Designing a minibinder against the MT0933-like antitoxin protein

The site on this protein from Clostridium gasigenes posed a problem of mixed chemistry. Its largely helical surface set hydrophobic residues among lysines and glutamates, so a binder had to cover nonpolar patches while accommodating the charges beside them. All structures and binding changes described here were computed, and none was measured.

Target sequence: MGMDELDSKMKRLYNDIKSGEVTKEIAQEATEAMHGIEKMGGEAKEKFGGMMDDMKDGLKKIKNKF

Starting binder sequence: MKKISKEIWDDIIDLLISMMDKNDDYEERNKKLRNILIKLLKKSKSKKHKKVFRKMIDVTEKKLSGDPNSPELNEKLNEYFSEFFKLLKEEDQ

Co-folded model of the target and the binder:
Amino acid sequence: MGMDELDSKMKRLYNDIKSGEVTKEIAQEATEAMHGIEKMGGEAKEKFGGMMDDMKDGLKKIKNKF
Amino acid sequence: MKKISKEIWDDIIDLLISMMDKNDDYEERNKKLRNILIKLLKKSKSKKHKKVFRKMIDVTEKKLSGDPNSPELNEKLNEYFSEFFKLLKEEDQ
Repeated sequence: MGMDELDSKMKRLYNDIKSGEVTKEIAQEATEAMHGIEKMGGEAKEKFGGMMDDMKDGLKKIKNKF
Repeated sequence: MKKISKEIWDDIIDLLISMMDKNDDYEERNKKLRNILIKLLKKSKSKKHKKVFRKMIDVTEKKLSGDPNSPELNEKLNEYFSEFFKLLKEEDQ
């Protein structure tokens, strides 16, 4: 997976989380995106760190809604 | 299994939050995943689903007894995740 493909996956995941609807697709999207970040290492973590922080907040809101 | 219970779904969300944490705690992630899989194994009535959950538990236990960030075991576990999420969708239908 290249950086452009990872960026697309991260943006889709971010938008899905911000929509507030939790689906099994979000869990799969998150797993794939985080696997890509793990494989690319620190550069990817720095690039997407802000999005990852926002996603954590979004997930906490979704969890509190259930 | 009818629907994924709120408890298991909350645990899955907690795992996702942990995976997005900048401070990687690979041991904690493996423990969280293993606990989710054990709960799913106990609740599932499908032999097919249970087989996958047991295999994933085996991988998490190997990671916990050795290197929780083993590249070999990470790839093996990742191969199961596609099937895992398919099984979760089937359990919700």

In the starting model, helix 1 of the 93-residue binder laid W9, I13, L16, I17, M19 and M20 against the target, while helix 4 contributed F81 and F85. Each mutation was made in the binder and judged against the current lead, initially this starting design.

Variant 1. With D14F, the complex was predicted to be far more loosely bound. In helix 1, D14 had formed a salt bridge with target K63, whereas the variant could not be placed reliably on the target. Phenylalanine cannot pair with a lysine's charge as a carboxylate does, which probably explained the loss.

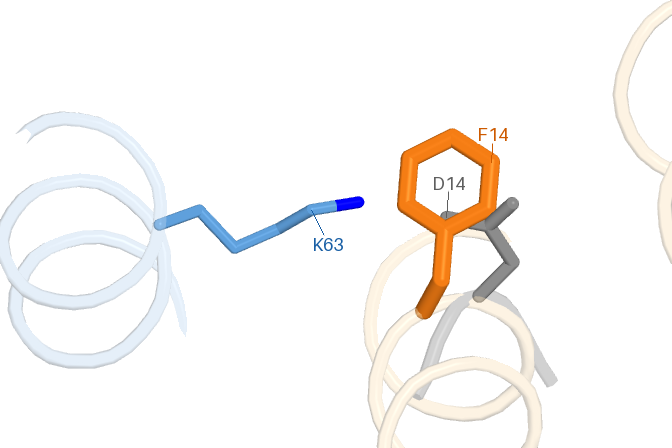
D14F beside target K63, with the old side chain gray, the new one orange and target residues blue. The close-ups each come from a single predicted structure, whose polar contacts are dashed; only those that persist from model to model count as bonds in the text.

Variant 2. When W9I was introduced, predicted binding declined sharply. The tryptophan, in helix 1, had covered target V22, T23 and K24, and without it the binder's position became uncertain. Hydrophobicity alone seemed insufficient here, perhaps because a short, branched chain could not replace a broad ring.

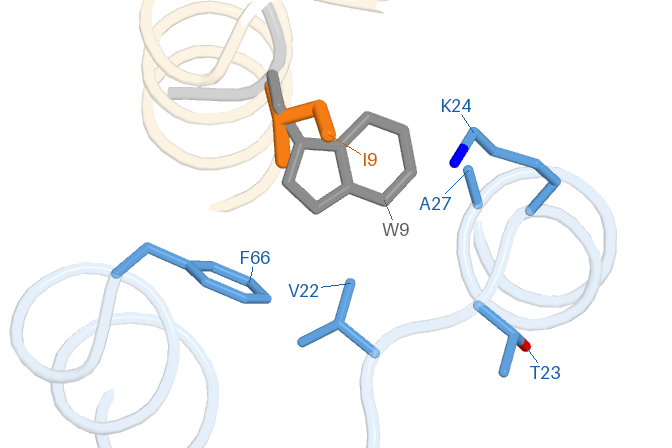
W9I overlaid on the earlier pose, with target V22, T23, K24, A27 and F66.

Variant 3. When N78E was introduced, modelled binding was weakened. N78, in helix 4, had rested against target H35 and hydrogen-bonded to it. The variant gave no dependable arrangement to inspect, but a longer, charged side chain may have fitted the histidine less well than the compact amide.

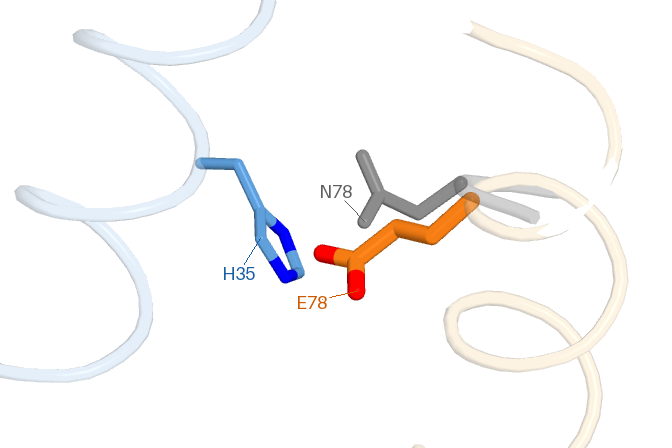
N78E overlaid on the earlier pose, beside target H35.

Variant 4. D10T was expected to strengthen the complex, and it became the current lead. Like the aspartate, this helix 1 threonine leaned on target K63. Binder I13 also gained contact with target F66, although binder K89 lost its salt bridge to target E25. The aspartate had formed no salt bridge, so a neutral, methyl-bearing side chain may have better suited this partly nonpolar spot.

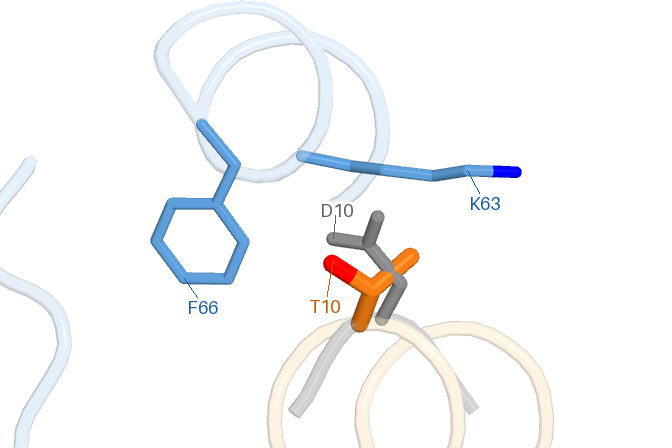
D10T with target K63 and F66.

Variant 5. With R29Q made, binding was likely to be much poorer. R29 had reached from helix 2 to form a salt bridge with target E38, and the variant had no convincing binding geometry. Shorter, neutral glutamine presumably could not replace that attraction.

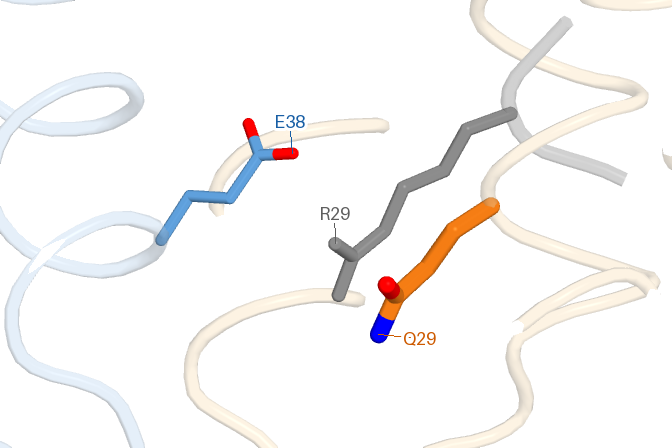
R29Q beside target E38.

Variant 6. With D92E, the modelled complex seemed just as tightly bound. The longer acid at the end of helix 4 kept the salt bridge to target K24 and also lay against it. Elsewhere, binder Y26 lost its hydrogen bond to target E38, while binder D24 escaped that glutamate's like charge. Either acid appeared adequate, and the aspartate stayed.

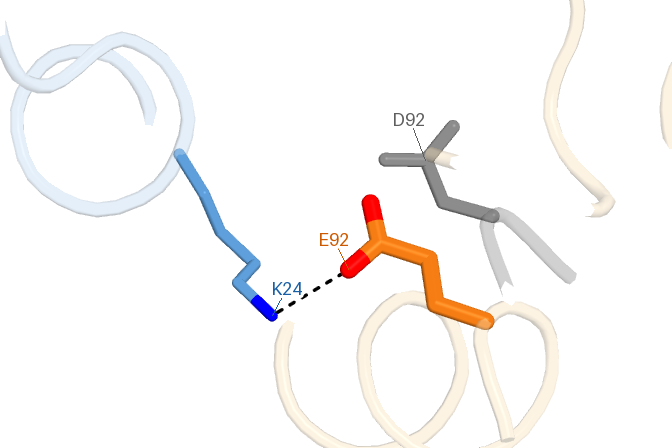
D92E beside target K24.

Variant 7. When K22F was introduced into the current lead, predicted binding improved, and the mutation was carried forward. The lysine, in the loop after helix 1, had paired with target D53. Phenylalanine instead settled against target M34, I37, K45 and M52. Covering this largely hydrophobic patch apparently outweighed losing both that salt bridge and another between binder D24 and target K45.

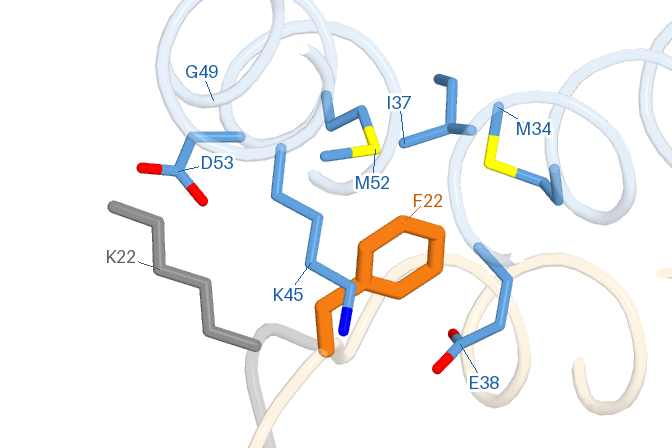
K22F with target residues including M34, I37, K45, M52 and D53.

Variant 8. When W9K was introduced, computed binding was greatly weakened. The tryptophan had by then spanned target V22, T23, K24 and F66, but lysine held no lasting contact, and binder I4 also left target K24. As with isoleucine, removing the ring seemed costly, and a positive charge near that target lysine may have added to the penalty.

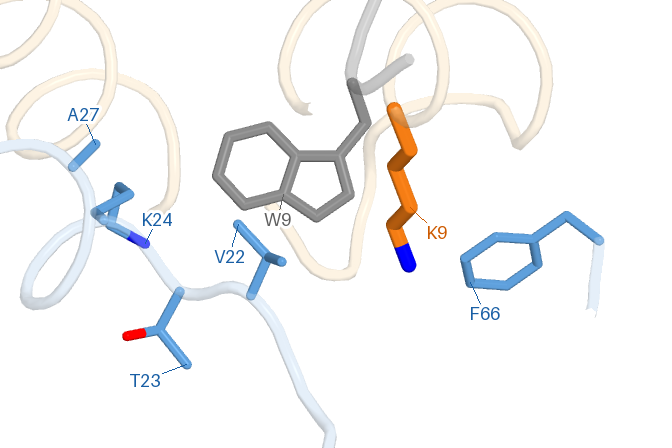
W9K with target V22, T23, K24, A27 and F66.

Variant 9. I13L was expected to leave the complex about unchanged. In helix 1, isoleucine had touched target L59, K63 and F66, and leucine exchanged L59 for I62. The patch appeared to accept either shape of aliphatic chain, and I13 was retained.

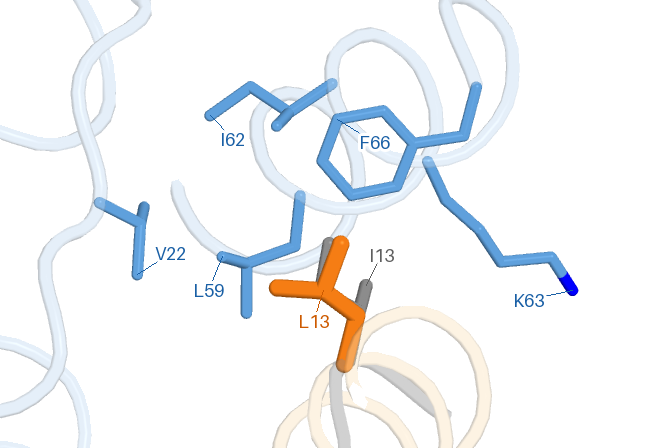
I13L with target V22, L59, I62, K63 and F66.

Variant 10. With L88Q made, binding was likely to be poorer. L88, in helix 4, had lain against target K24 and hydrogen-bonded to it through the backbone. Glutamine kept the contact but not the bond, and binder K89 lost its hydrogen bond to target Q28. Leucine may have been better at holding the lysine's hydrocarbon stem in place.

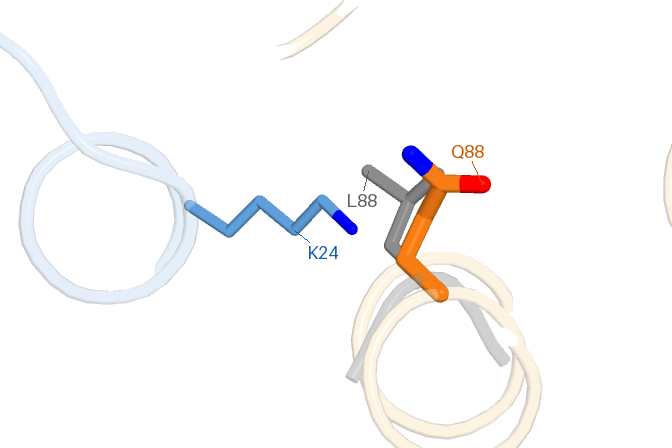
L88Q beside target K24.

Variant 11. With N74Q, the modelled complex seemed more loosely bound. This helix 4 position only grazed the target, at H35 before and E38 after. Binder N78 gained a hydrogen bond to target H35 as binder E75 lost one. These small exchanges did not clearly explain the decline.

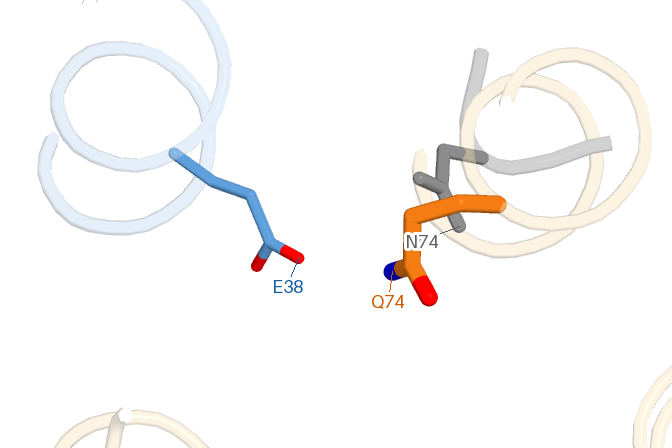
N74Q near target E38.

Variant 12. When R29H was introduced, predicted binding declined steeply. Arginine had paired with target E38, despite lying near the positive charge of target K45. Histidine, shorter and mostly neutral, made no persistent contact, again suggesting that the salt bridge was worth the nearby repulsion.

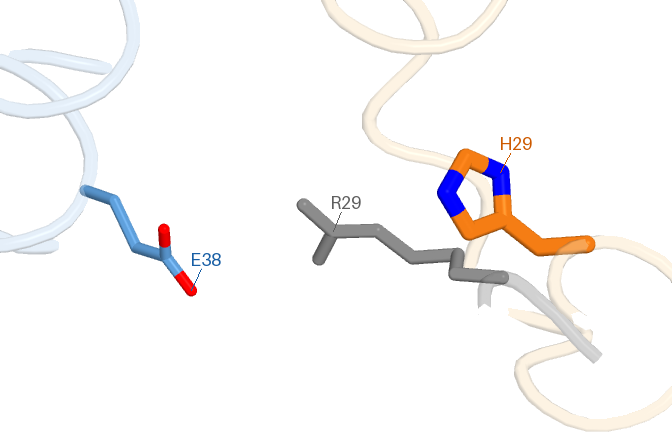
R29H beside target E38.

Variant 13. When D14I was introduced, modelled binding was severely weakened. The acid that paired with target K63 was gone, and no reliable binding mode emerged. Aliphatic and aromatic replacements had now fared alike, pointing to a need for the charge.

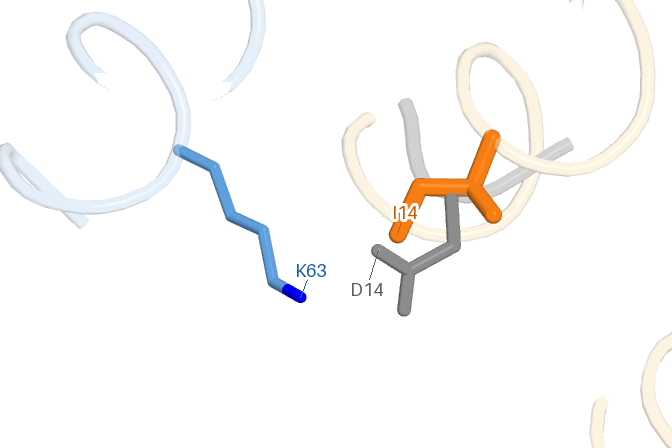
D14I overlaid on the earlier pose, beside target K63.

Variant 14. D92W was expected to weaken the complex greatly. Tryptophan touched target T23 and K24 but gave up the salt bridge to K24, and binder K89 lost its hydrogen bond to target Q28. Since glutamate had been tolerated, negative charge seemed more valuable here than added surface.

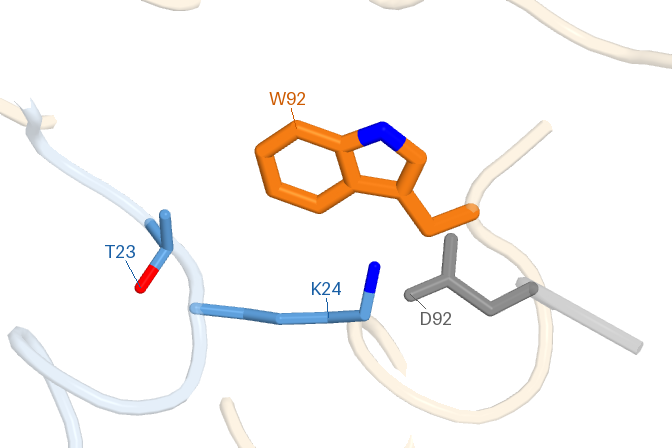
D92W with target T23 and K24.

Variant 15. With D21R made, binding was likely to be far poorer. D21, in the loop after helix 1, had formed a salt bridge with target K56, and the variant could not be positioned with confidence. Reversing the charge plausibly turned attraction into repulsion.

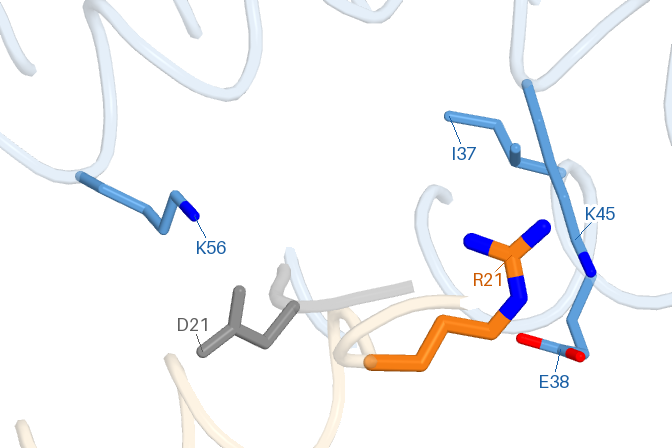
D21R overlaid on the earlier pose, with target I37, E38, K45 and K56.

Variant 16. With W9Y, the complex was predicted to be much more tightly bound, and this became the current lead. Tyrosine kept contact with target V22 and F66, traded T23 and K24 for I62, and hydrogen-bonded to the backbone of V22. The binder's N-terminal loop also engaged, with K2 forming a backbone-to-backbone hydrogen bond to target K24, and K3 and I4 touching target E21 and V22, respectively. Unlike isoleucine or lysine, tyrosine preserved a ring, and its hydroxyl probably supplied the new polar anchor.

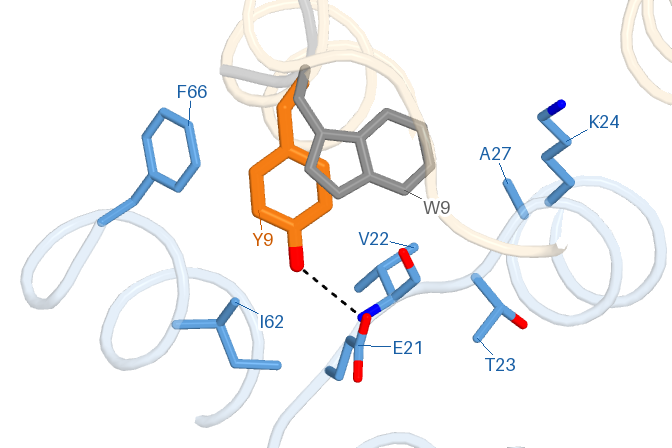
W9Y with target residues including E21, V22, K24, I62 and F66.

Variant 17. When F22L was introduced, predicted binding held steady. Leucine still met target I37, K45 and M52, though it no longer reached M34. This loop position seemed to need hydrophobic bulk without requiring a ring, and the phenylalanine was kept.

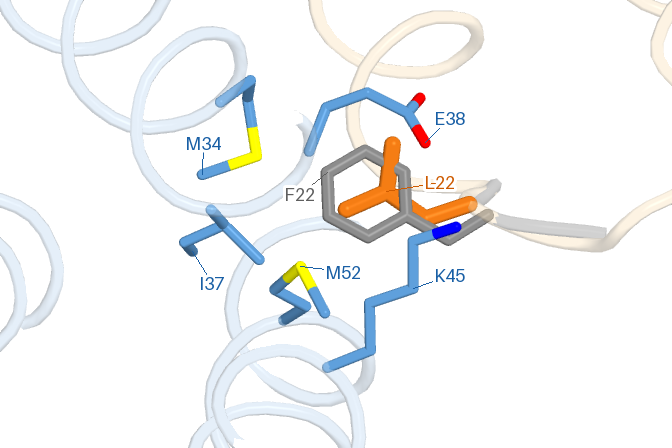
F22L with target M34, I37, E38, K45 and M52.

Variant 18. When R29L was introduced, computed binding was weakened. Leucine lost the salt bridge to target E38 and found no stable partner, while binder L16 withdrew from target A30 and L59. A new hydrogen bond from binder N74 to target E38 may have softened the loss, but none of the replacements for arginine had matched it.

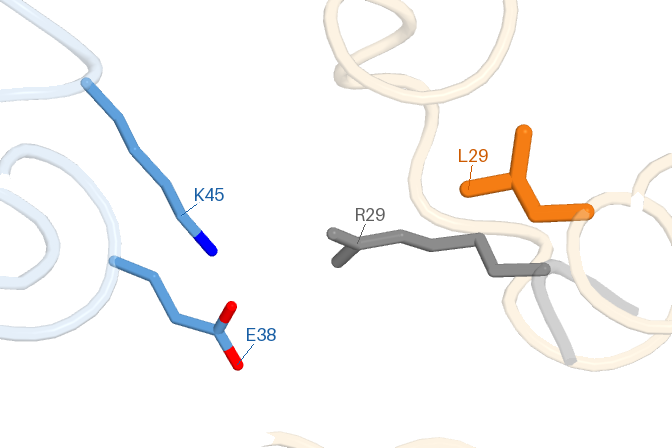
R29L with target E38 and K45.

The best design was variant 16, carrying W9Y/D10T/K22F. It had a confidently modelled interface and was predicted to bind far better than the starting design.

Final binder sequence: MKKISKEIYTDIIDLLISMMDFNDDYEERNKKLRNILIKLLKKSKSKKHKKVFRKMIDVTEKKLSGDPNSPELNEKLNEYFSEFFKLLKEEDQ

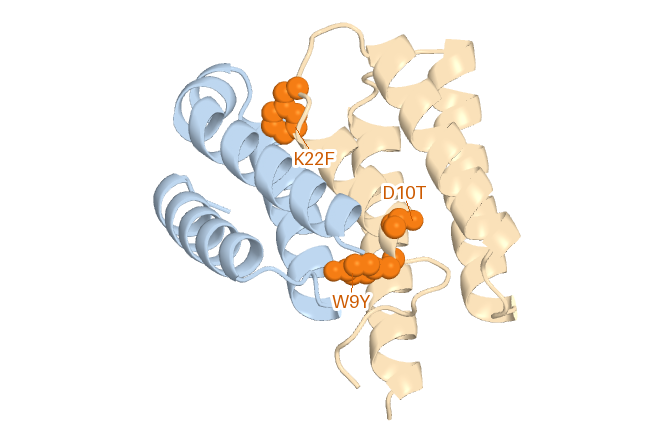
The final complex, with the target pale blue, the binder pale orange and the side chains that differ from the start as orange spheres.

The predictions favored a hydrophobic center ringed by matched charges. Binder position 9 did best with tyrosine, which offered a ring for target V22, I62 and F66 and a hydrogen bond to the backbone. Position 10 preferred threonine to aspartate, position 13 accepted isoleucine or leucine, and position 22 suited phenylalanine or leucine against target I37 and M52. Binder L16, I17, M19, M20, F81 and F85 completed the modelled core but were never varied.

Around that core, the predictions favored binder D14 facing target K63, D21 facing target K56, either acid at position 92 facing target K24, and R29 facing target E38. They also favored keeping binder N74, N78 and L88. The changes to avoid were neutralizing or reversing those paired charges and removing the ring at position 9. The salt bridge at position 22 was profitably traded away, apparently because a hydrophobic patch lay within reach.